Reading an antibody interface on the rhodanese-like protein TSTD1, one variant at a time

The target is thiosulfate sulfurtransferase like domain containing 1, from Tetrapoda; the sequence shown may be one domain of it. It belongs to the rhodanese family, whose namesake enzyme transfers sulfur.

Target sequence: MSLGWPTRYLHKLLARASSTQAPGIMDRAHVISYKDLKALIASGKAHIVDVRSPEEVANGRIDDSVNIPVADVEEALKMDPETFKMKYIVDKPRLDDENLIFHCQMGRRGAQATETAIKLGYTKARNYAGGYKEWSEKEGK

The site has two parts. Helices supply E56, V70, A71, E74, R108, R109, Q112, E115, T116 and K119, a surface rich in charged and polar side chains. Loops supply Q21 to D27 and M106, where I25, M26 and M106 offer greasy contacts.

The binder is an antibody Fv. H: marks its heavy chain and L: its light chain, each numbered sequentially from its first residue; residues without a prefix belong to the target.

Starting design: VH: EVQLVESGGGLVQPGGSLRLSCAASGFTISNSYMHWVRQAPGKGLEWVARIYPSDSSTNYADSVKGRFTISADTSKNTAYLQMNSLRAEDTAVYYCAREVFTDDGFGIVYWGQGTLVTVSS VL: DIQMTQSPSSLSASVGDRVTITCRASQDIITYLAWYQQKPGKAPKLLIYSASTLESGVPSRFSGSGSGTDFTLTISSLQPEDFATYYCQQLLDWPLTFGQGTKVEIK

Structure prediction before any mutation:
Amino acid sequence: MSLGWPTRYLHKLLARASSTQAPGIMDRAHVISYKDLKALIASGKAHIVDVRSPEEVANGRIDDSVNIPVADVEEALKMDPETFKMKYIVDKPRLDDENLIFHCQMGRRGAQATETAIKLGYTKARNYAGGYKEWSEKEGK
Amino acid sequence: EVQLVESGGGLVQPGGSLRLSCAASGFTISNSYMHWVRQAPGKGLEWVARIYPSDSSTNYADSVKGRFTISADTSKNTAYLQMNSLRAEDTAVYYCAREVFTDDGFGIVYWGQGTLVTVSS
Amino acid sequence: DIQMTQSPSSLSASVGDRVTITCRASQDIITYLAWYQQKPGKAPKLLIYSASTLESGVPSRFSGSGSGTDFTLTISSLQPEDFATYYCQQLLDWPLTFGQGTKVEIK
Repeated sequence: MSLGWPTRYLHKLLARASSTQAPGIMDRAHVISYKDLKALIASGKAHIVDVRSPEEVANGRIDDSVNIPVADVEEALKMDPETFKMKYIVDKPRLDDENLIFHCQMGRRGAQATETAIKLGYTKARNYAGGYKEWSEKEGK
Repeated sequence: EVQLVESGGGLVQPGGSLRLSCAASGFTISNSYMHWVRQAPGKGLEWVARIYPSDSSTNYADSVKGRFTISADTSKNTAYLQMNSLRAEDTAVYYCAREVFTDDGFGIVYWGQGTLVTVSS
Repeated sequence: DIQMTQSPSSLSASVGDRVTITCRASQDIITYLAWYQQKPGKAPKLLIYSASTLESGVPSRFSGSGSGTDFTLTISSLQPEDFATYYCQQLLDWPLTFGQGTKVEIK
């Protein structure tokens, strides 16, 4: 007879807070960890939007990210794909993109950008809540 | 100089309505979260609502959902709180507040002076 | 909703004392926590943001620490002007929520 109690404990630890369904930094469906982001980048599939100011990005960034400041995200995601590509040099994300990741310095602006994207139909958008602060620390910068 | 000036408070009967205004100067409200936070006499702080004017997104405390509506008019640089179906427990000083997205930061930096709303028969 | 519980509800201390106020979140809020000071008849004033970062113009005797669920505000040497009520607030998820407050009285 085997006891599977460790697996049942893990389910308890992952239980979500009831009724807080607006996107937030702790909503597991709309957050990505450093580890998972690094794996997603390694697979070549990540579509990373850095929502910090251009000045912040000039001082350090995640490789292959595109900078769209948080105040511009709604306008950017409303552009037709051709205009978006001309302005940002990358393809506009599809509405069903599972690999659309927003981040900022410490998570607050990234959470707002994710909420904006979800409102516009990007229902699988996620926030890298640790932000560039966590990224730079773990990458040894 | 950043300033937030609330107005529109006063005495109102239960079931009544009131609209609060928050006139902002020294910054453009489209680049900030605008919040309403209230404090009943002798009690602690209670967050009420926020708006992000850039995309008109809003959130509300459960105690006010369906009764209060936060809005913004960026051409007037003013946020509003429409309060309907007022109850005695809505009696409080209502603060308008600005949360600025900083390089490092999470916090509500700028607060108005508050405007008193009294709901009494 | 994320509940914030402050301890103690009130305290009395002498000028020069080290004062510690704690705040516990009902869920992991990482470092999405702010501390405010409020004096009677005044709006709250931000002291600490992101759990540990001192707001501009706030005296260095104030400090914040913690992450996850347990947070601390410390006043290293209490001054007469620090008589006030202090609130923590989580800013991780909607609705935003404050602790119930801690009243600091000078003996």

In this design, H:R50 forms a salt bridge with target E115 and H:E99 forms one with R108. H:Y33 and H:Y52 pack on Q112, while L:I30, L:Y32 and L:L92 cover I25 and M26. Both the structures and the rankings below are computed; nobody has measured binding here. The starting design is the first reference, and a variant replaces it only by ranking higher.

What happens when H:N31D in CDR-H1, H:F101L in CDR-H3 and L:L92P in CDR-L3 are made together? The variant comes out ahead in the prediction and becomes the reference. H:N31 had only a slight contact with target A71, and H:D31 has no steady one. H:L101 gives up the phenylalanine's packing on V70 and R109, keeping light contact with R108 and R109. On the light chain, L:P92 still packs on I25 and M26 and adds a backbone-to-backbone hydrogen bond with I25. Its neighbor L:D93 now packs on M26 and hydrogen-bonds to that residue's backbone. Proline's restricted backbone may help hold this loop against the target, though the three edits are not separated.

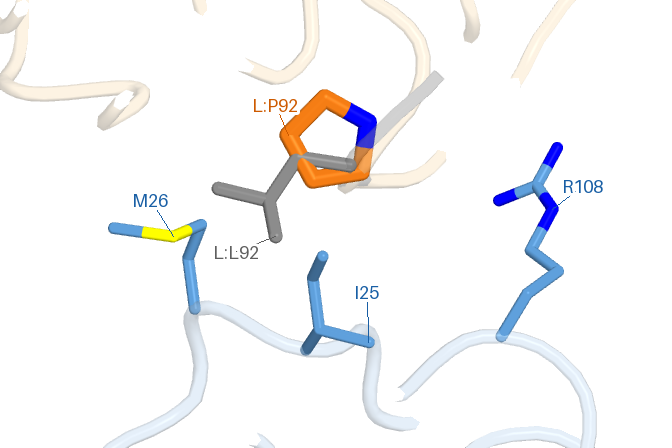
Close-up of edit L:L92P, old side chain gray and new one orange, with target residues I25, M26 and R108 in blue. In every panel, a dashed line is a polar contact in that particular model; the description keeps to bonds found in a majority of the models.

How does the new reference respond to H:R50Q and H:T58M in CDR-H2 with L:D93H in CDR-L3? Predicted affinity falls sharply, so the reference stays. H:R50 hydrogen-bonds to target Q112 and forms a salt bridge with E115; H:Q50 has no steady target contact. H:M58 touches Q21 and K119 only lightly, much as H:T58 touched K119. L:H93 still packs on M26 but loses the hydrogen bond to its backbone, and L:Y32 loses its contacts with I25 and M106. New contacts from H:E99 and H:D104 to R108, M106 and G107 do not compensate. A likely factor is charge: neutral glutamine cannot form a salt bridge with E115.

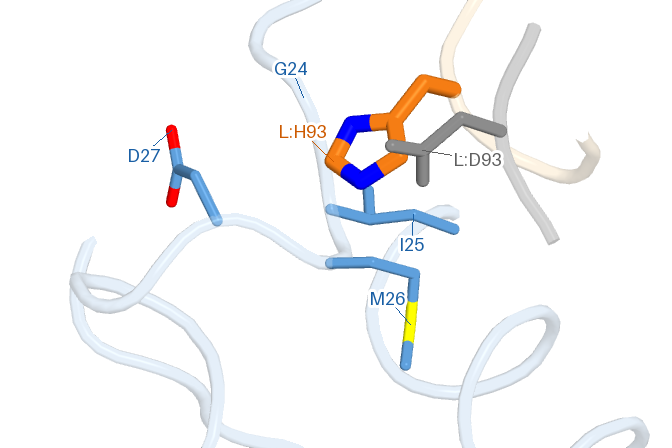
Close-up of edit L:D93H with target residues G24, I25, M26 and D27.

Suppose H:Y52Q in CDR-H2 is combined with L:D28N in CDR-L1 and L:W94T in CDR-L3. Does the interface hold? This variant ranks far lower and is set aside. In the reference, H:Y52 packs on target Q112, L:W94 packs on A22, and L:D28 makes slight contact with M26. The model cannot place the variant reliably, so there are no trustworthy new contacts to compare. Losing two aromatic side chains at once is a plausible cause, but the variant cannot say which matters more.

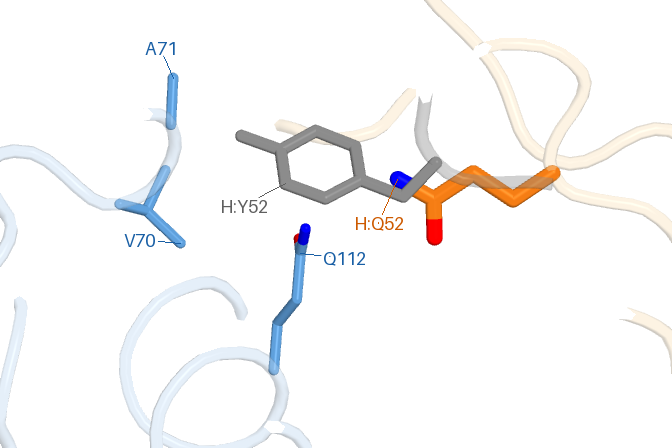
Close-up of edit H:Y52Q with target residues V70, A71 and Q112.

What if the same tyrosine becomes asparagine, H:Y52N, alongside H:S54Y in CDR-H2 and L:L91P in CDR-L3? The variant is expected to reduce affinity greatly, and the reference is unchanged. H:N52 has no steady contact in place of the packing on target Q112. H:Y54 hydrogen-bonds to E74, whereas H:S54 bonded to the backbone of A71. L:P91 loses the backbone hydrogen bond that L:L91 made to R108. The whole binding pose also shifts: H:Y33 exchanges its contacts with Q112 for a hydrogen bond to E115, and H:R50 loses its bond to Q112. H:D55 gains a salt bridge with K119 but now sits near E115, where two negative charges probably repel.

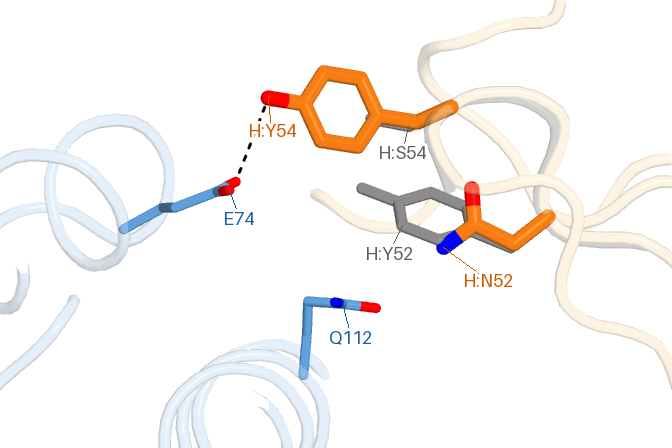
Close-up of edits H:Y52N and H:S54Y with target residues E74 and Q112, the old binder laid onto the new pose.

Can a larger aromatic help at H:33? Here H:Y33W and H:I29L in CDR-H1 are joined by L:P92L, which restores the starting residue in CDR-L3. The variant comes out plainly behind, and the reference is kept. H:W33 reproduces the tyrosine's contacts, packing on target R108 and Q112 and hydrogen-bonding to Q112. Position H:29 has no steady contact before or after. The visible losses are on the light chain: L:L92 packs on M26 but no longer on I25, and its backbone bond to I25 is gone. L:Y32 also leaves I25, and L:D93 loses its bond to the backbone of M26. New contacts from H:L101 to R109 and L:L91 to R108 do not make up the difference. Leucine's freer backbone may hold the loop less well than proline's.

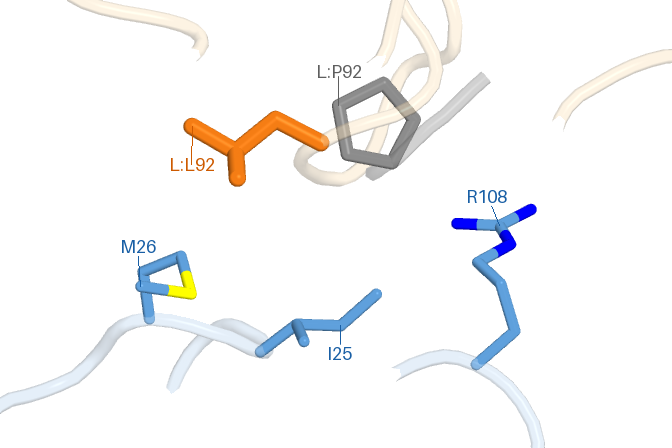
Close-up of edit L:P92L with target residues I25, M26 and R108.

What follows from H:Y33P in CDR-H1, H:L101Y in CDR-H3 and L:L91Y in CDR-L3? Predicted affinity is far lower, and nothing is carried forward. The reference has H:Y33 packing on target R108 and Q112 and hydrogen-bonding to Q112, H:L101 lightly touching R108 and R109, and L:L91 making a backbone hydrogen bond to R108. The variant has no dependable predicted pose, so the fate of each contact is unknown. Proline has neither the aromatic ring nor the polar group that tyrosine offers at H:33, which may contribute.

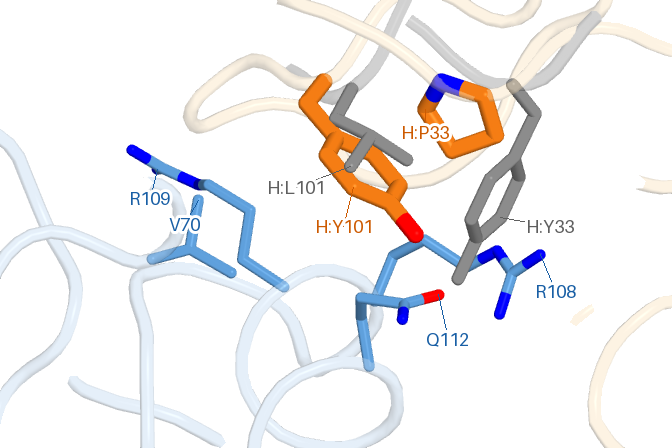
Close-up of edits H:L101Y and H:Y33P with target residues V70, R108, R109 and Q112.

Three neighbors in CDR-L3 change next: L:D93Y, L:W94I and L:P95E. Is the loop tolerant? The variant ranks much lower, leaving the reference in place. L:Y93 keeps the packing on target M26 but not the hydrogen bond to its backbone. L:I94 packs on G24 instead of A22, while position 95 has no steady contact either way. The pose moves, and the heavy chain pays too: H:R50 and H:D55 lose hydrogen bonds to Q112, and H:S57 loses one to E115. Tyrosine is much bulkier than aspartate, so crowding at L:93 may help to displace the binder.

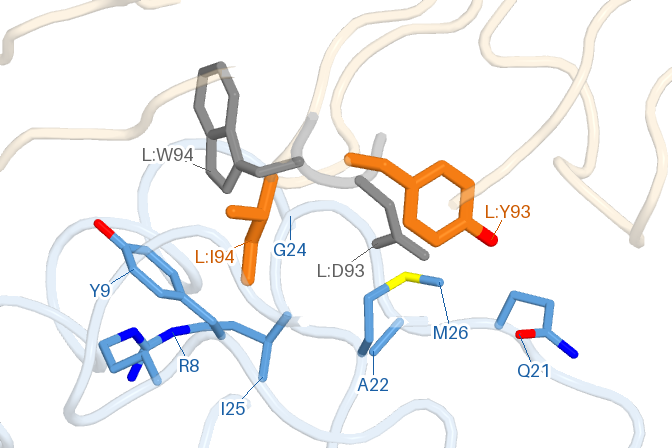
Close-up of edits L:D93Y and L:W94I with target residues R8, Y9, Q21, A22, G24, I25 and M26, the old binder laid onto the new pose.

Is a positive charge enough at H:50? The test is H:R50K with H:S56G, both in CDR-H2, and H:T102M in CDR-H3. The prediction puts this variant far behind, so the reference remains. H:R50 bonds to target Q112 and pairs with E115, whereas H:S56 and H:T102 make only slight contact with K119 and R109. No reliable pose emerges for the variant. Lysine keeps the charge but has a different, smaller charged group, which may not serve both partners as arginine does. The other two edits leave that unproven.

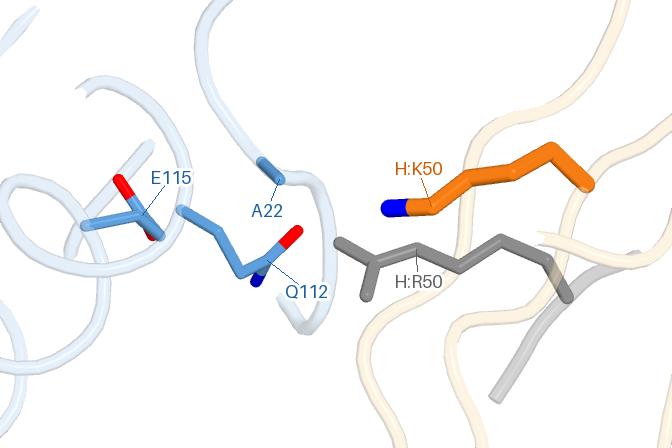
Close-up of edit H:R50K with target residues A22, Q112 and E115.

Now H:N59S in CDR-H2, H:E99D in CDR-H3 and L:S50L in CDR-L2 go in together. What do they do? The variant ranks higher and becomes the new reference. H:S59 gives up the asparagine's hydrogen bond to target Q21 and only grazes A22. H:D99 keeps the salt bridge with R108 despite its shorter side chain. L:L50 packs on M106, which L:S50 merely brushed. The backbone hydrogen bond from L:L91 to R108 is lost. The clearest gain is greasy leucine against greasy methionine, a sensible but unisolated reason for the result.

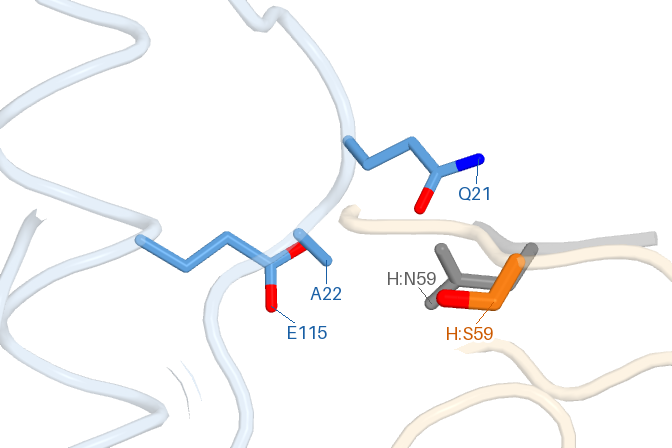
Close-up of edit H:N59S with target residues Q21, A22 and E115.

What do H:G105I and H:F106Y in CDR-H3 do when paired with L:Y32R in CDR-L1? Predicted affinity drops steeply, and the reference is retained. H:F106 packs on target I25, M106 and R108, but H:Y106 has no steady contact. H:I105 also loses the glycine's slight touch on R108. L:R32 keeps the hydrogen bond to the backbone of M106 but not the packing on I25. The pose shifts, and H:Y33 no longer packs on R108. Tyrosine's added polar group may suit the greasy surroundings of H:106 poorly.

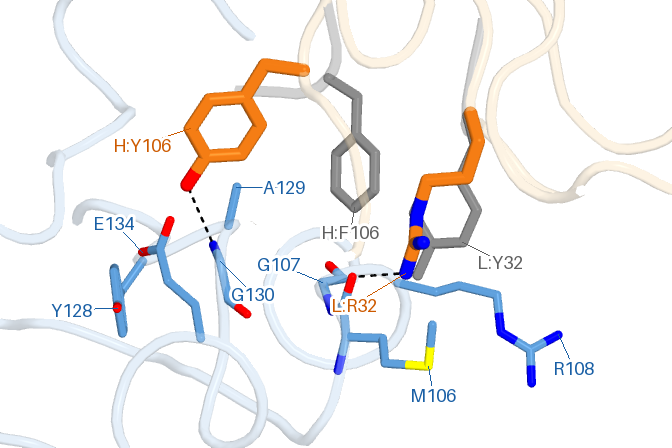
Close-up of edits H:F106Y and L:Y32R with target residues M106, G107, R108, Y128, A129, G130 and E134, the old binder laid onto the new pose.

Does the site accept H:D99E and H:D103W in CDR-H3 with L:Y32L in CDR-L1? It is expected to reduce affinity strongly, and the reference does not change. H:D99E restores the starting residue, which also bridged target R108, so that edit alone is a less obvious culprit. H:D103 makes slight contact with E56, M106 and R109. L:Y32 packs on I25 and hydrogen-bonds to the backbone of M106. The variant's pose is too uncertain to read. Leucine could still offer a greasy surface, but its side chain cannot form the tyrosine's hydrogen bond.

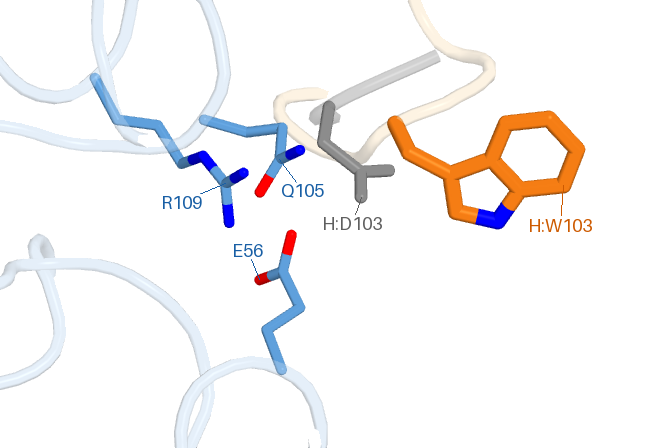
Close-up of edit H:D103W with target residues E56, Q105 and R109, the variant laid onto the reference's pose.

Would a different aromatic do better at L:32? L:Y32W is tried with H:D103Y and H:G105N in CDR-H3. The variant falls far behind in the prediction, and the reference holds. The residues replaced are L:Y32, with its contacts to target I25 and M106; H:D103, with slight contacts to E56, M106 and R109; and H:G105, which lightly touches R108. No settled pose shows what replaces them. All three new side chains are larger, so crowding is possible.

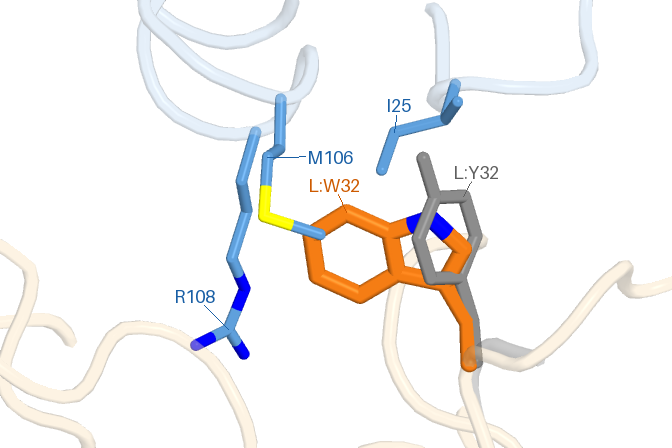
Close-up of edit L:Y32W with target residues I25, M106 and R108, the variant laid onto the reference's pose.

What if H:Y52A and H:T58V in CDR-H2 accompany H:L101R in CDR-H3? Predicted affinity is much lower, so these edits are dropped. In the reference, H:Y52 packs on target Q112, H:L101 packs on R108 and R109, and H:T58 only brushes E115. The model gives the variant no firm pose. An arginine at H:101 would bring positive charge toward two target arginines, a likely source of repulsion, although the tyrosine's lost ring may matter as well.

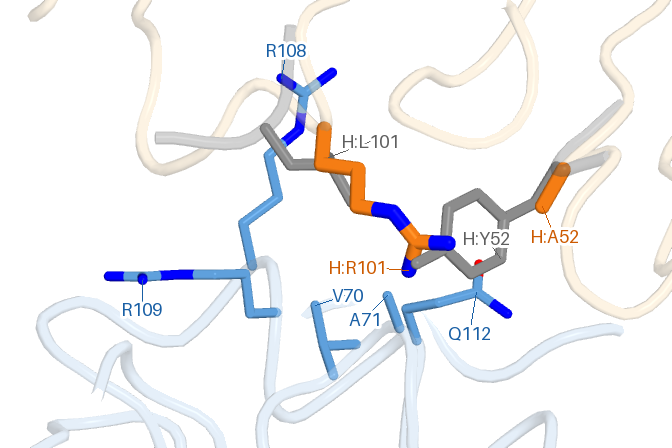
Close-up of edits H:L101R and H:Y52A with target residues V70, A71, R108, R109 and Q112, the variant laid onto the reference's pose.

How does the reference take H:S57Y in CDR-H2, L:Y32K in CDR-L1 and L:D93E in CDR-L3? It ranks far above the resulting variant and so stays. H:S57 hydrogen-bonds to target Q112, L:Y32 contacts I25 and the backbone of M106, and L:D93 packs on M26 and bonds to the backbone of I25 and M26. None of these can be followed into the variant, whose pose is unreliable. Lysine swaps an aromatic ring for a charged chain beside greasy I25, a plausible part of the problem.

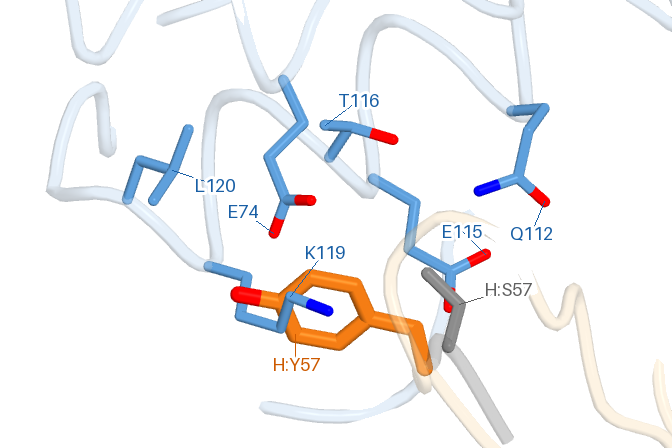
Close-up of edit H:S57Y with target residues E74, Q112, E115, T116, K119 and L120, the variant laid onto the reference's pose.

Can a short polar residue serve at H:50? H:R50N is made with H:T102Q and H:D103Y in CDR-H3. The variant comes out far behind, and the reference stands. H:R50 is the main contact at stake, bonding to target Q112 and pairing with E115. H:T102 slightly touches R109, and H:D103 lightly meets E56, M106 and R109. Again the predicted pose is not dependable. Asparagine carries no charge with which to answer E115, which probably hurts.

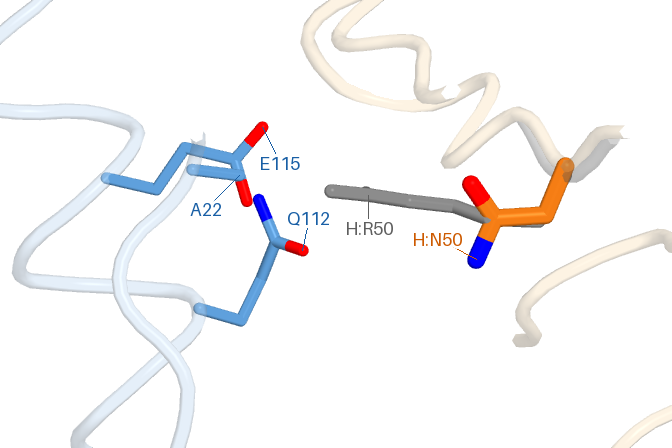
Close-up of edit H:R50N with target residues A22, Q112 and E115, the variant laid onto the reference's pose.

And an aromatic there? H:R50Y is combined with L:I29K in CDR-L1 and L:D93K in CDR-L3. Predicted affinity falls by a large margin; the reference is not replaced. The edits remove the arginine facing target Q112 and E115, an isoleucine that just reaches M26, and the aspartate that packs on M26 and bonds to the backbone of I25 and M26. The variant settles into no clear pose. Tyrosine, like asparagine, cannot supply the positive charge that E115 pairs with.

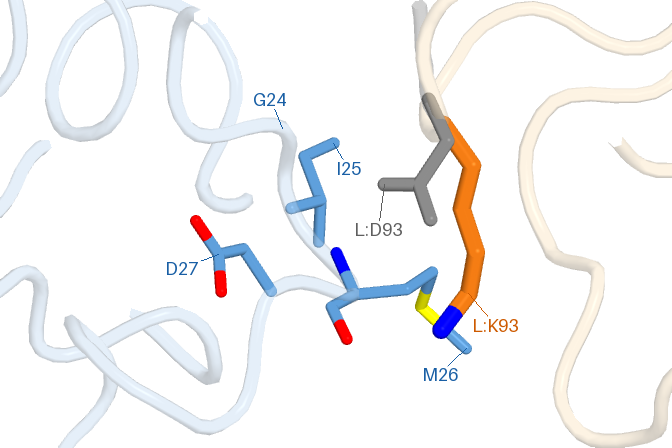
Close-up of edit L:D93K with target residues G24, I25, M26 and D27, the variant laid onto the reference's pose.

Finally, what do larger side chains do at three positions: H:S56W in CDR-H2, H:D103I in CDR-H3 and L:P92F in CDR-L3? The variant ranks far lower, and the reference survives. H:S56 and H:D103 make only slight contacts, with target K119 and with E56, M106 and R109. L:P92 does more, packing on I25 and M26 and sharing a backbone hydrogen bond with I25. With no trustworthy pose, the contacts cannot assign blame, but added bulk is common to all three edits.

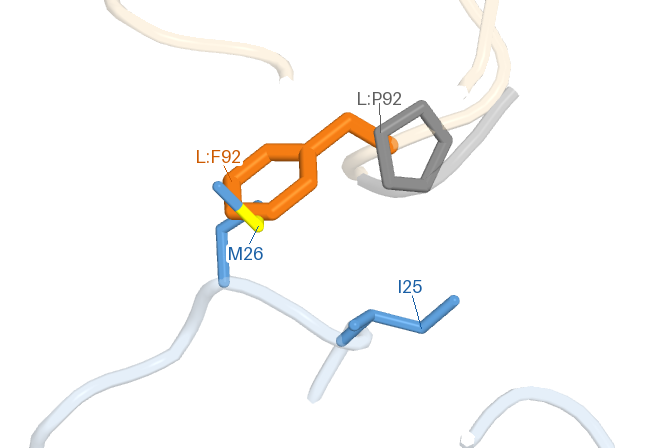
Close-up of edit L:P92F with target residues I25 and M26, the variant laid onto the reference's pose.

The overall best is therefore the variant that introduced H:N59S, H:E99D and L:S50L, which also carries H:N31D, H:F101L and L:L92P. It ranks far higher than the starting design, and its predicted interface is confident.

Final design: VH: EVQLVESGGGLVQPGGSLRLSCAASGFTISDSYMHWVRQAPGKGLEWVARIYPSDSSTSYADSVKGRFTISADTSKNTAYLQMNSLRAEDTAVYYCARDVLTDDGFGIVYWGQGTLVTVSS VL: DIQMTQSPSSLSASVGDRVTITCRASQDIITYLAWYQQKPGKAPKLLIYLASTLESGVPSRFSGSGSGTDFTLTISSLQPEDFATYYCQQLPDWPLTFGQGTKVEIK

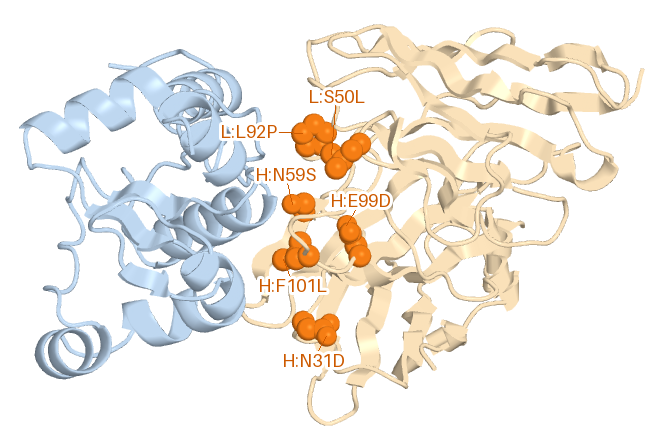
The whole final complex, with the target pale blue, the binder pale orange and the side chains that differ from the start shown as orange spheres.

What does this target want from a binder? On the helices, the predictions favor arginine at H:50, facing Q112 and E115; glutamine, lysine, asparagine and tyrosine all appear in variants that rank far lower. An acid at H:99 suits R108, and aspartate and glutamate both form that bridge. Tyrosine is favored at H:33 and H:52, beside Q112, though tryptophan at H:33 keeps the same contacts. At H:101, leucine serves in the best design, while tyrosine and arginine appear only in variants far behind.

Around the loops, the predictions favor phenylalanine at H:106, tyrosine at L:32, leucine at L:50 against M106, and proline at L:92 beside I25 and M26. Aspartate at L:93 and tryptophan at L:94 belong to the best design, and every variant that changes them falls far behind. Things to avoid are losing the positive charge at H:50, adding one near R108 and R109, and placing bulk at H:103, where tryptophan, tyrosine and isoleucine all accompany large drops. Because every variant combines three edits, these are preferences to test one at a time, not proven rules.